Client: The target is NrdH-redoxin: MTRVVLYGRAGCHLCDEAREVVRTVCDETGADWSEVDIDTAQHPGRDLVGELGELVPVVEVDGVQQGYWRIDANRLRRTLTPAGPRPLA

The starting antibody Fv is: VH: QVQLQESGAGLVKPSETLSLTCGVAGGYDGQSFWSWIRQPPGKGLEWIGEINDEGRVAYNPSLKSRVTISVDTSKSQFSLKLSSVTAADTAVYYCARWWDDSGSDDDFYYWGQGTLVTVSS VL: DIQMTQSPSILSASVGDRVTITCRASQSFIGQLAWYQQKPGKAPTLVIYDDSTDTSGVPSRFSGTESGTEFTLTISSLQPDDFATYYCQQLFRPPHTFGQGTKLEIK

Predicted complex (target, then binder):
Amino acid sequence: MTRVVLYGRAGCHLCDEAREVVRTVCDETGADWSEVDIDTAQHPGRDLVGELGELVPVVEVDGVQQGYWRIDANRLRRTLTPAGPRPLA
Amino acid sequence: QVQLQESGAGLVKPSETLSLTCGVAGGYDGQSFWSWIRQPPGKGLEWIGEINDEGRVAYNPSLKSRVTISVDTSKSQFSLKLSSVTAADTAVYYCARWWDDSGSDDDFYYWGQGTLVTVSS
Amino acid sequence: DIQMTQSPSILSASVGDRVTITCRASQSFIGQLAWYQQKPGKAPTLVIYDDSTDTSGVPSRFSGTESGTEFTLTISSLQPDDFATYYCQQLFRPPHTFGQGTKLEIK
Repeated sequence: MTRVVLYGRAGCHLCDEAREVVRTVCDETGADWSEVDIDTAQHPGRDLVGELGELVPVVEVDGVQQGYWRIDANRLRRTLTPAGPRPLA
Repeated sequence: QVQLQESGAGLVKPSETLSLTCGVAGGYDGQSFWSWIRQPPGKGLEWIGEINDEGRVAYNPSLKSRVTISVDTSKSQFSLKLSSVTAADTAVYYCARWWDDSGSDDDFYYWGQGTLVTVSS
Repeated sequence: DIQMTQSPSILSASVGDRVTITCRASQSFIGQLAWYQQKPGKAPTLVIYDDSTDTSGVPSRFSGTESGTEFTLTISSLQPDDFATYYCQQLFRPPHTFGQGTKLEIK
């Protein structure tokens, strides 16, 4: 159900900024979102700290990474709408 | 229009530290990835690393032990230091600005003109 | 890390030809791939981002496609100004690796 996942860390200034972008774009598009703390979350089959620790905040849409550090609202918005950033086949 | 200009010494002795600065003109934007890239003469491009305005860095693992990238937002500059250089570090060094917003900005990949740094005694 | 393998290393062609240059990634990703053109003594310039044909300011004869781990740059009718070296770069995640380059030469 949750299309958008923000991976972050406690005490992370960039993560606070990314949260506002995700909240705003998801409110506009009607998409559900959630936030995962990479230091405390359990995720079978993924080492979140090893994979994402230097990249947080990381936003994934439908399991595909959409950005890291500073999240671009326009790219996220396009990904969540039918007319994404590239032509459909 | 954002413009980028590399500056620094063009000749560095082996074992010393290569030090370059990239000046940013035409406005500062805190939503960019600010990168260093190099190209040995007649060879391909190698990504060195990137930094954002908060000072978060990512480095090429092949260079990570020798590279430091830093930013000074008050001067609209970011810099590269590469320690313990050898002749293999002779290259044209480019600074670049990368911006992940392809839909609304035509020029989100700005490259400096490049500056040759030669490592020689 | 994502490795980018670019082919061919050298491509000889004539004005008016259709040419294709390929980059293969060691793992799959969607979009966030750039193609650059570089002339001797000059910095690279962006040709295609996100393998899209909608990059502003780029002649329509340039197009990009992707399928799985394979990314292509196609020039549909080669012009004299197109003889240059071309590089791909993945911008999906650090390190943002480049392909090895393709020198497009006049036949």

Consultant: All structures and effects of sequence changes here are inferred from computational predictions, not measured.

Client: Numbering each chain sequentially, what does heavy-chain (HC) W99L with light-chain (LC) F92Q do?

Consultant: HC Trp99 in CDR-H3 has no stable contact, while LC Phe92 in CDR-L3 touches target Gln65 and hydrogen-bonds to it through its own backbone. Predicted affinity increases, making this the incumbent, the design we build on. LC Gln92 bonds to the target's Gln65 backbone, and HC Leu99 makes no lasting contact. An amide may suit that exposed strand, but either change could be responsible.

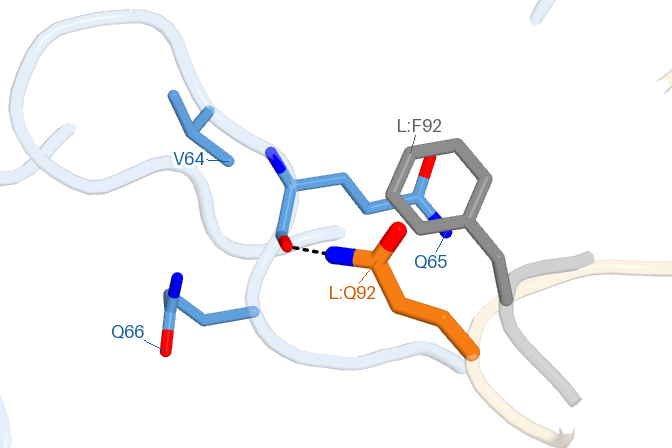
LC F92Q is shown with the old side chain gray, the new one orange, and target Val64, Gln65 and Gln66 blue. Only one of the repeated predictions is pictured each time, with dashes for its possible hydrogen bonds; the text counts only contacts that most of the models share.

Client: What about HC E50N/E54D with LC S28Y/Y49P?

Consultant: In CDR-H2, HC Glu50 contacts target Tyr68 and Trp69, and HC Glu54 touches target Leu14. LC Ser28 in CDR-L1 meets target Ala89, while framework LC Tyr49 grazes target Arg75. The set is expected to help and becomes the incumbent. HC Asn50 keeps a hydrogen bond to target Tyr68, HC Asp54 bonds to target His13, LC Tyr28 meets target Val64, and LC Pro49 sits clear. The binder shifts, bringing HC Trp98 against target Tyr68 and Trp69. That aromatic contact may explain the gain.

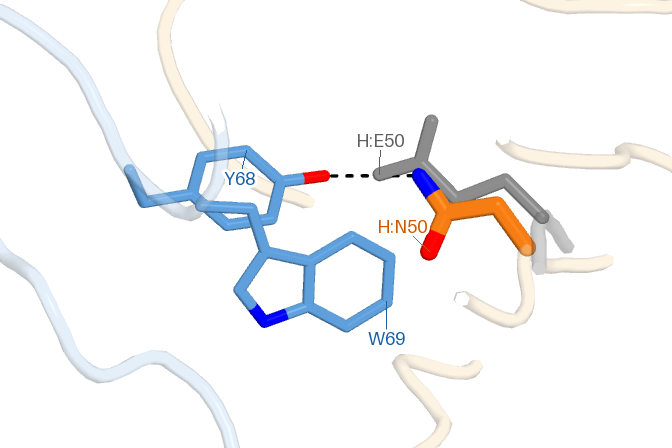
HC E50N is shown beside target Tyr68 and Trp69.

Client: And reversing just one, with HC N50E?

Consultant: HC Asn50 bonds to target Tyr68 and touches Trp69. Predicted affinity decreases sharply. Glutamate keeps both contacts, but HC Trp98 loses target Trp69 and Arg70. The longer, charged side chain probably disturbs its neighbour's fit.

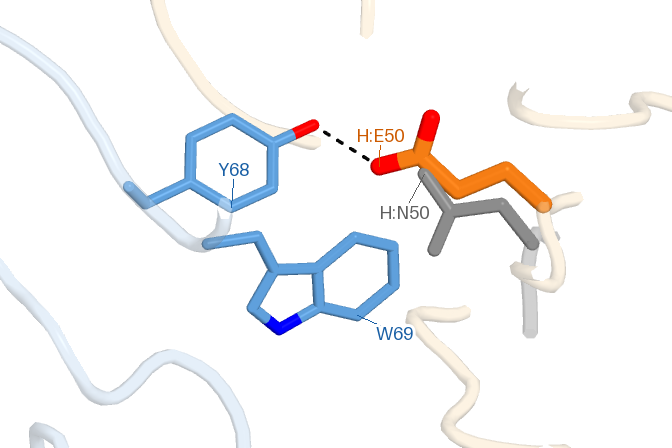
HC N50E appears with target Tyr68 and Trp69.

Client: What does HC D100G do in CDR-H3?

Consultant: HC Asp100 rests against target Arg70, near the like-charged target Asp72. Predicted affinity is about unchanged, so the incumbent stays. Glycine has no stable contact; perhaps relieved repulsion offsets the lost packing.

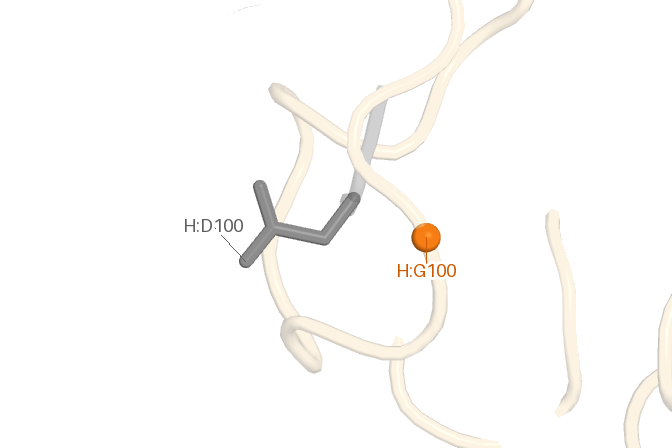
HC D100G is shown with the old binder overlaid on the new pose.

Client: And next door, HC L99Q?

Consultant: HC Leu99 only brushes target Arg70, yet the change is expected to hurt. Glutamine finds no partner, and HC Trp98 leaves target Tyr68 and Trp69, suggesting an indirect effect on loop shape.

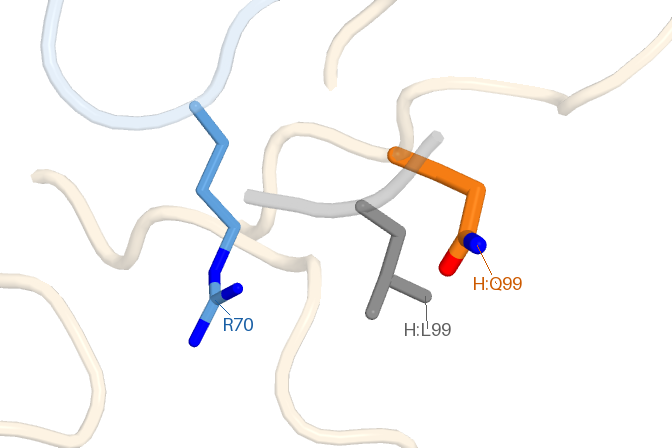
HC L99Q is drawn near target Arg70.

Client: What about HC N50E/D54E?

Consultant: HC Asn50 and Asp54 hydrogen-bond to target Tyr68 and His13, respectively. The predicted loss is large. HC Glu54 trades target His13 for Leu14, and although HC Glu50 keeps its bond, HC Trp98 again loses target Trp69. N50E alone could account for this.

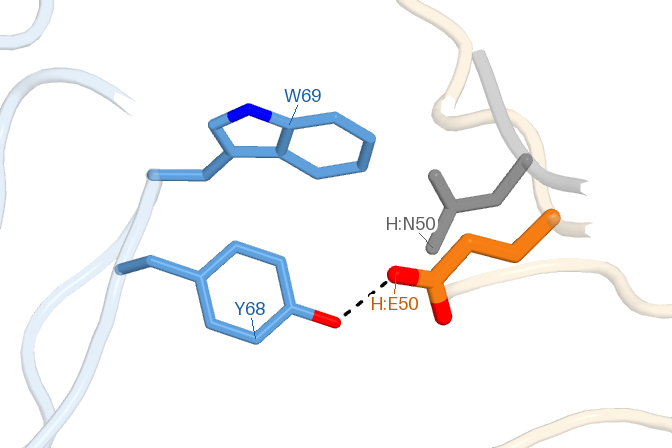
HC N50E is shown against target Tyr68 and Trp69.

Client: How does HC W98L/D100W with LC I30Q/Q32S fare?

Consultant: HC Trp98 contacts target Tyr68, Trp69 and Arg70, the last shared with HC Asp100. In CDR-L1, LC Ile30 nestles among target Val64, Gln66 and Thr79, and LC Gln32 meets target Arg75. Predicted affinity decreases steeply. The binder moves, and although LC Ser32 bonds to target Arg75, the other new residues make little or no contact. Losing two nonpolar anchors is a plausible cause.

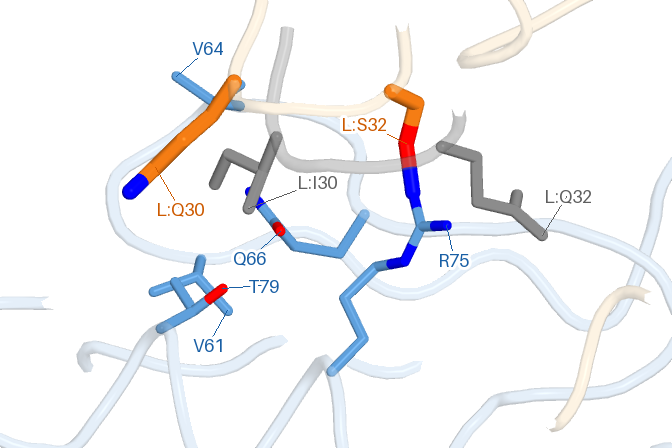
LC I30Q/Q32S appears among target Val64, Gln66, Arg75 and Thr79.

Client: And HC W98K alone?

Consultant: HC Trp98 lies against target Tyr68 and Trp69, its backbone bonding to Arg70. This is a predicted loss. Lysine gives up those contacts and sits near target Arg75, so missing ring packing and charge repulsion probably both contribute.

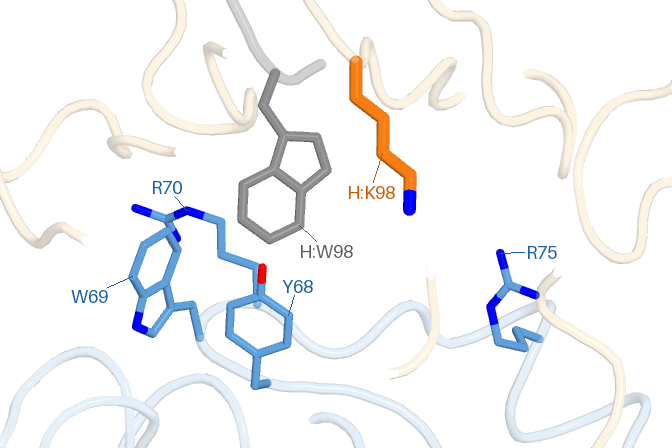
HC W98K is drawn with target Tyr68, Trp69, Arg70 and Arg75.

Client: What happens in the trial of HC F33S/N50E/D54E/V57A?

Consultant: HC Phe33 in CDR-H1 covers target Leu14, Trp69 and Arg70. HC Asn50 and Asp54 bond to target Tyr68 and His13, and HC Val57 skims target Glu54 and Trp69. The set is expected to hurt. HC Ser33 scarcely reaches target Trp69, HC Ala57 stays peripheral, and the glutamates behave as before. The binder shifts and HC Trp98 disengages, a likely cause. The contacts don't explain why the loss is milder than with N50E alone.

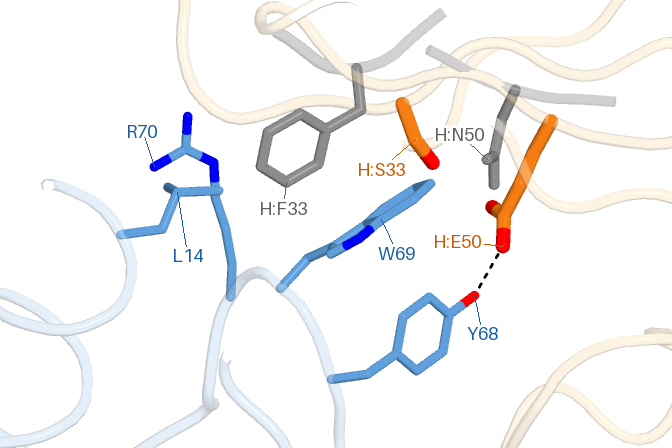
HC F33S/N50E is shown with target Leu14, Tyr68, Trp69 and Arg70.

Client: And HC Q31H with LC P94L?

Consultant: HC Gln31 in CDR-H1 grazes target Leu14 and Glu17; LC Pro94 in CDR-L3 sits against target Leu55 and Tyr68. Predicted affinity decreases. HC His31 brushes target Arg70 and LC Leu94 keeps proline's partners, so the contacts offer no clear reason.

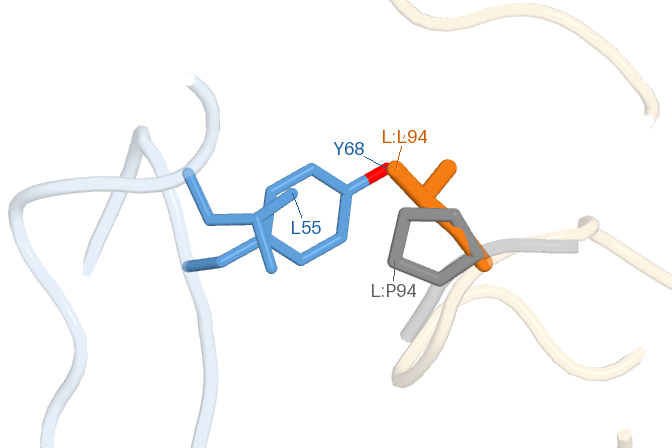
LC P94L appears beside target Leu55 and Tyr68.

Client: What about HC D105Q in CDR-H3?

Consultant: HC Asp105 contacts target Asn74 and Arg75 and forms a salt bridge with Arg78 on the same helix. The prediction is roughly level, leaving the incumbent in place. Glutamine only skims target Asp72, but a new bridge from HC Asp100 to target Arg70 may compensate.

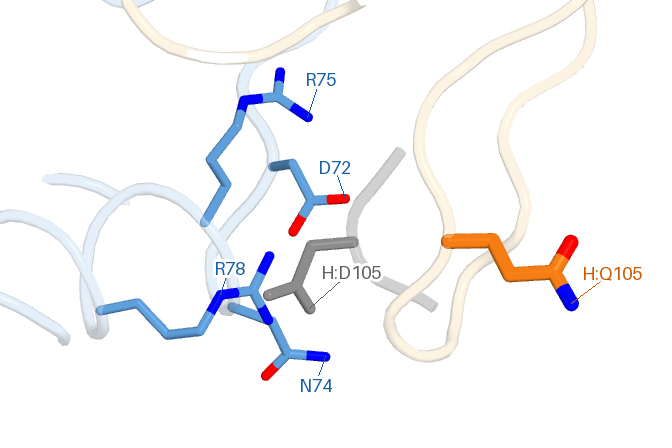
HC D105Q is drawn with target Asp72, Asn74, Arg75 and Arg78.

Client: And HC D107H, in the same loop?

Consultant: HC Asp107 forms a salt bridge with target Arg70. Replacing it is expected to hurt. Histidine makes no lasting contact, and HC Trp98 loses its backbone bond to that arginine. The negative charge probably helps hold the loop against this basic surface.

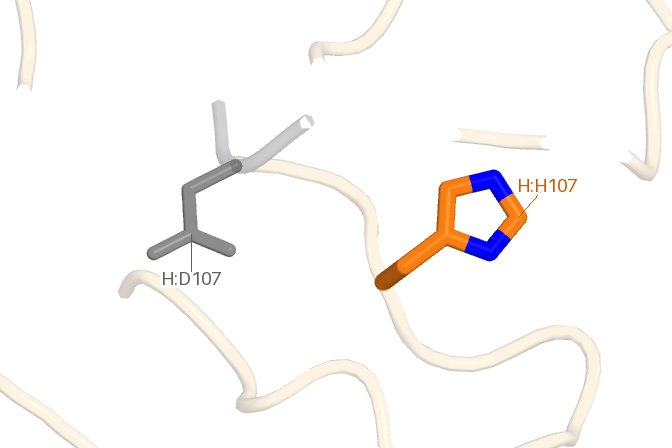
HC D107H is shown with the old binder superimposed on the new pose.

Client: What does HC N50W/A58F do?

Consultant: HC Asn50 bonds to target Tyr68, while HC Ala58, also in CDR-H2, lightly touches target Leu55 and Trp69. A large predicted loss follows. Both new rings contact the target, but the hydrogen bond disappears and HC Trp98 loses target Tyr68 and Trp69. The added bulk seems to displace better contacts.

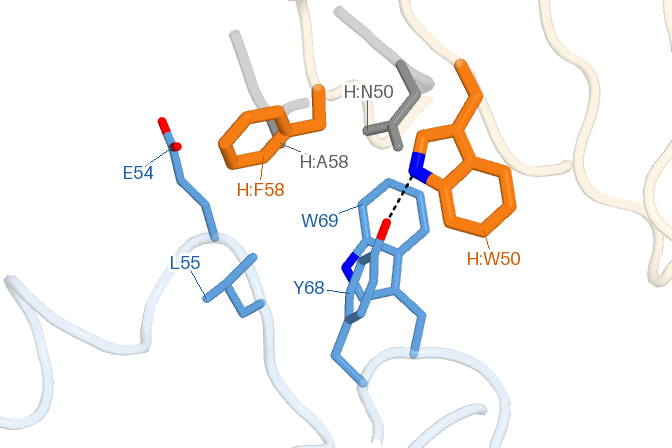
HC N50W/A58F appears with target Glu54, Leu55, Tyr68 and Trp69.

Client: And HC F33L/D54P/W98F with LC I30Q?

Consultant: HC Phe33 and Trp98 share target Trp69, HC Asp54 bonds to target His13, and LC Ile30 meets target Val64, Gln66 and Thr79. Predicted affinity decreases greatly. In the shifted complex, HC Leu33 retains only target Trp69, HC Phe98 has no stable contact, and HC Pro54 and LC Gln30 hardly reach the target. Packing thins in several places, so no single change can be blamed.

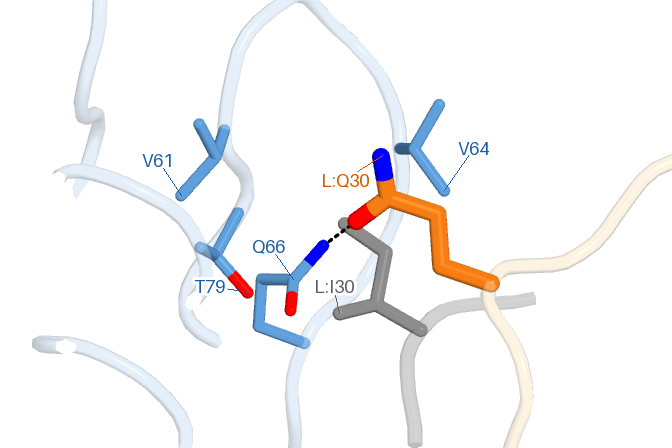
LC I30Q is shown among target Val61, Val64, Gln66 and Thr79.

Client: What about LC Q92N?

Consultant: LC Gln92 hydrogen-bonds to the target backbone at Gln65 and Gln66. This is a predicted gain and the new incumbent. Asparagine keeps only the bonds to target Gln65. Meanwhile, HC Asp54 gains target Leu14, HC Asp100 bridges to target Arg70, and HC Asp107 switches to target Arg75. The shorter amide may let the whole interface settle better.

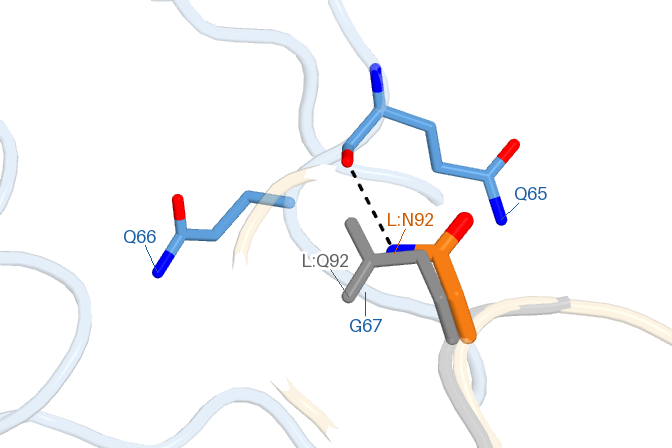
LC Q92N is drawn beside target Gln65, Gln66 and Gly67.

Client: And HC D100S with LC I30Y/Q32Y/L91V?

Consultant: HC Asp100 pairs with target Arg70, and LC Ile30 covers the target's Val64 patch, with a backbone bond to Gln65. LC Gln32 touches target Arg75, and LC Leu91 in CDR-L3 grazes target Tyr68. The combination is expected to hurt. The tyrosines add contacts, but the Gln65 bond goes, HC Ser100 offers only a backbone bond to target Arg70, and LC Val91 sits clear. HC Asp54 also loses target His13 and Leu14. These losses may outweigh the extra packing.

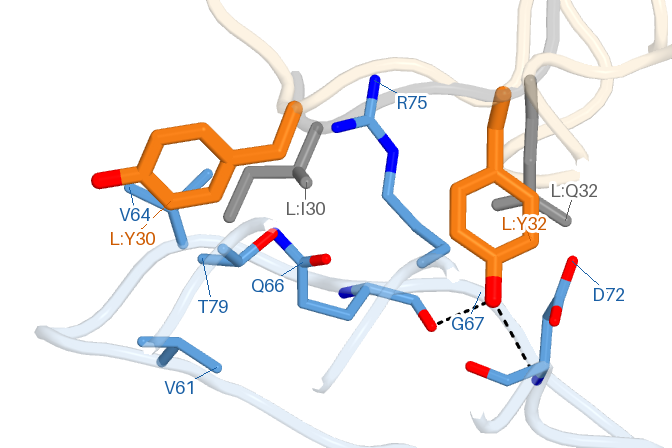
LC I30Y/Q32Y appears with target Val64, Gln66, Asp72, Arg75 and Thr79.

Client: What does HC D106T do?

Consultant: HC Asp106 in CDR-H3 forms a salt bridge with target Arg86. Predicted affinity hardly moves, and the incumbent stays. Threonine just brushes target Arg75, suggesting that the bridge is dispensable.

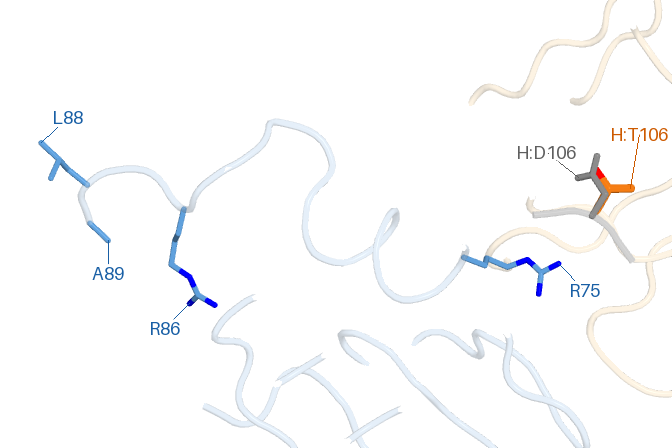
HC D106T is shown with target Arg75, Arg86, Leu88 and Ala89.

Client: Which design is best overall?

Consultant: The one carrying HC E50N/E54D/W99L and LC S28Y/Y49P/F92N, predicted to bind far better than the start: VH: QVQLQESGAGLVKPSETLSLTCGVAGGYDGQSFWSWIRQPPGKGLEWIGNINDDGRVAYNPSLKSRVTISVDTSKSQFSLKLSSVTAADTAVYYCARWLDDSGSDDDFYYWGQGTLVTVSS VL: DIQMTQSPSILSASVGDRVTITCRASQYFIGQLAWYQQKPGKAPTLVIPDDSTDTSGVPSRFSGTESGTEFTLTISSLQPDDFATYYCQQLNRPPHTFGQGTKLEIK

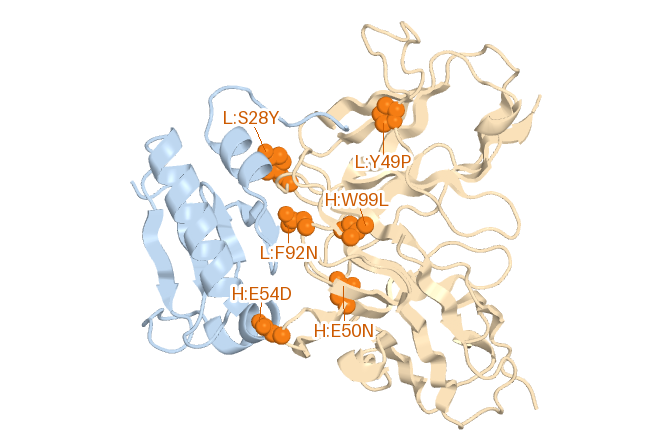
The final complex shows the target pale blue, the binder pale orange, and side chains that differ from the start as orange spheres.

Client: So what does this target want from a binder?

Consultant: The predictions favor a close fit around target Tyr68 and Trp69, with tryptophan at HC 98 and a small, neutral hydrogen-bonder, asparagine, at HC 50. They also favor a short amide at LC 92 beside target Gln65, leucine over glutamine at HC 99, and aspartate at HC 107 facing the target's arginines. HC Phe33, HC Asp54, LC Ile30 and LC Pro94 look worth keeping, though that evidence comes only from combined changes. The acids at HC 100, 105 and 106 each tolerate the single replacement tried.

The predictions argue against glutamate at HC 50, lysine at HC 98, and extra rings that add contacts while displacing existing ones.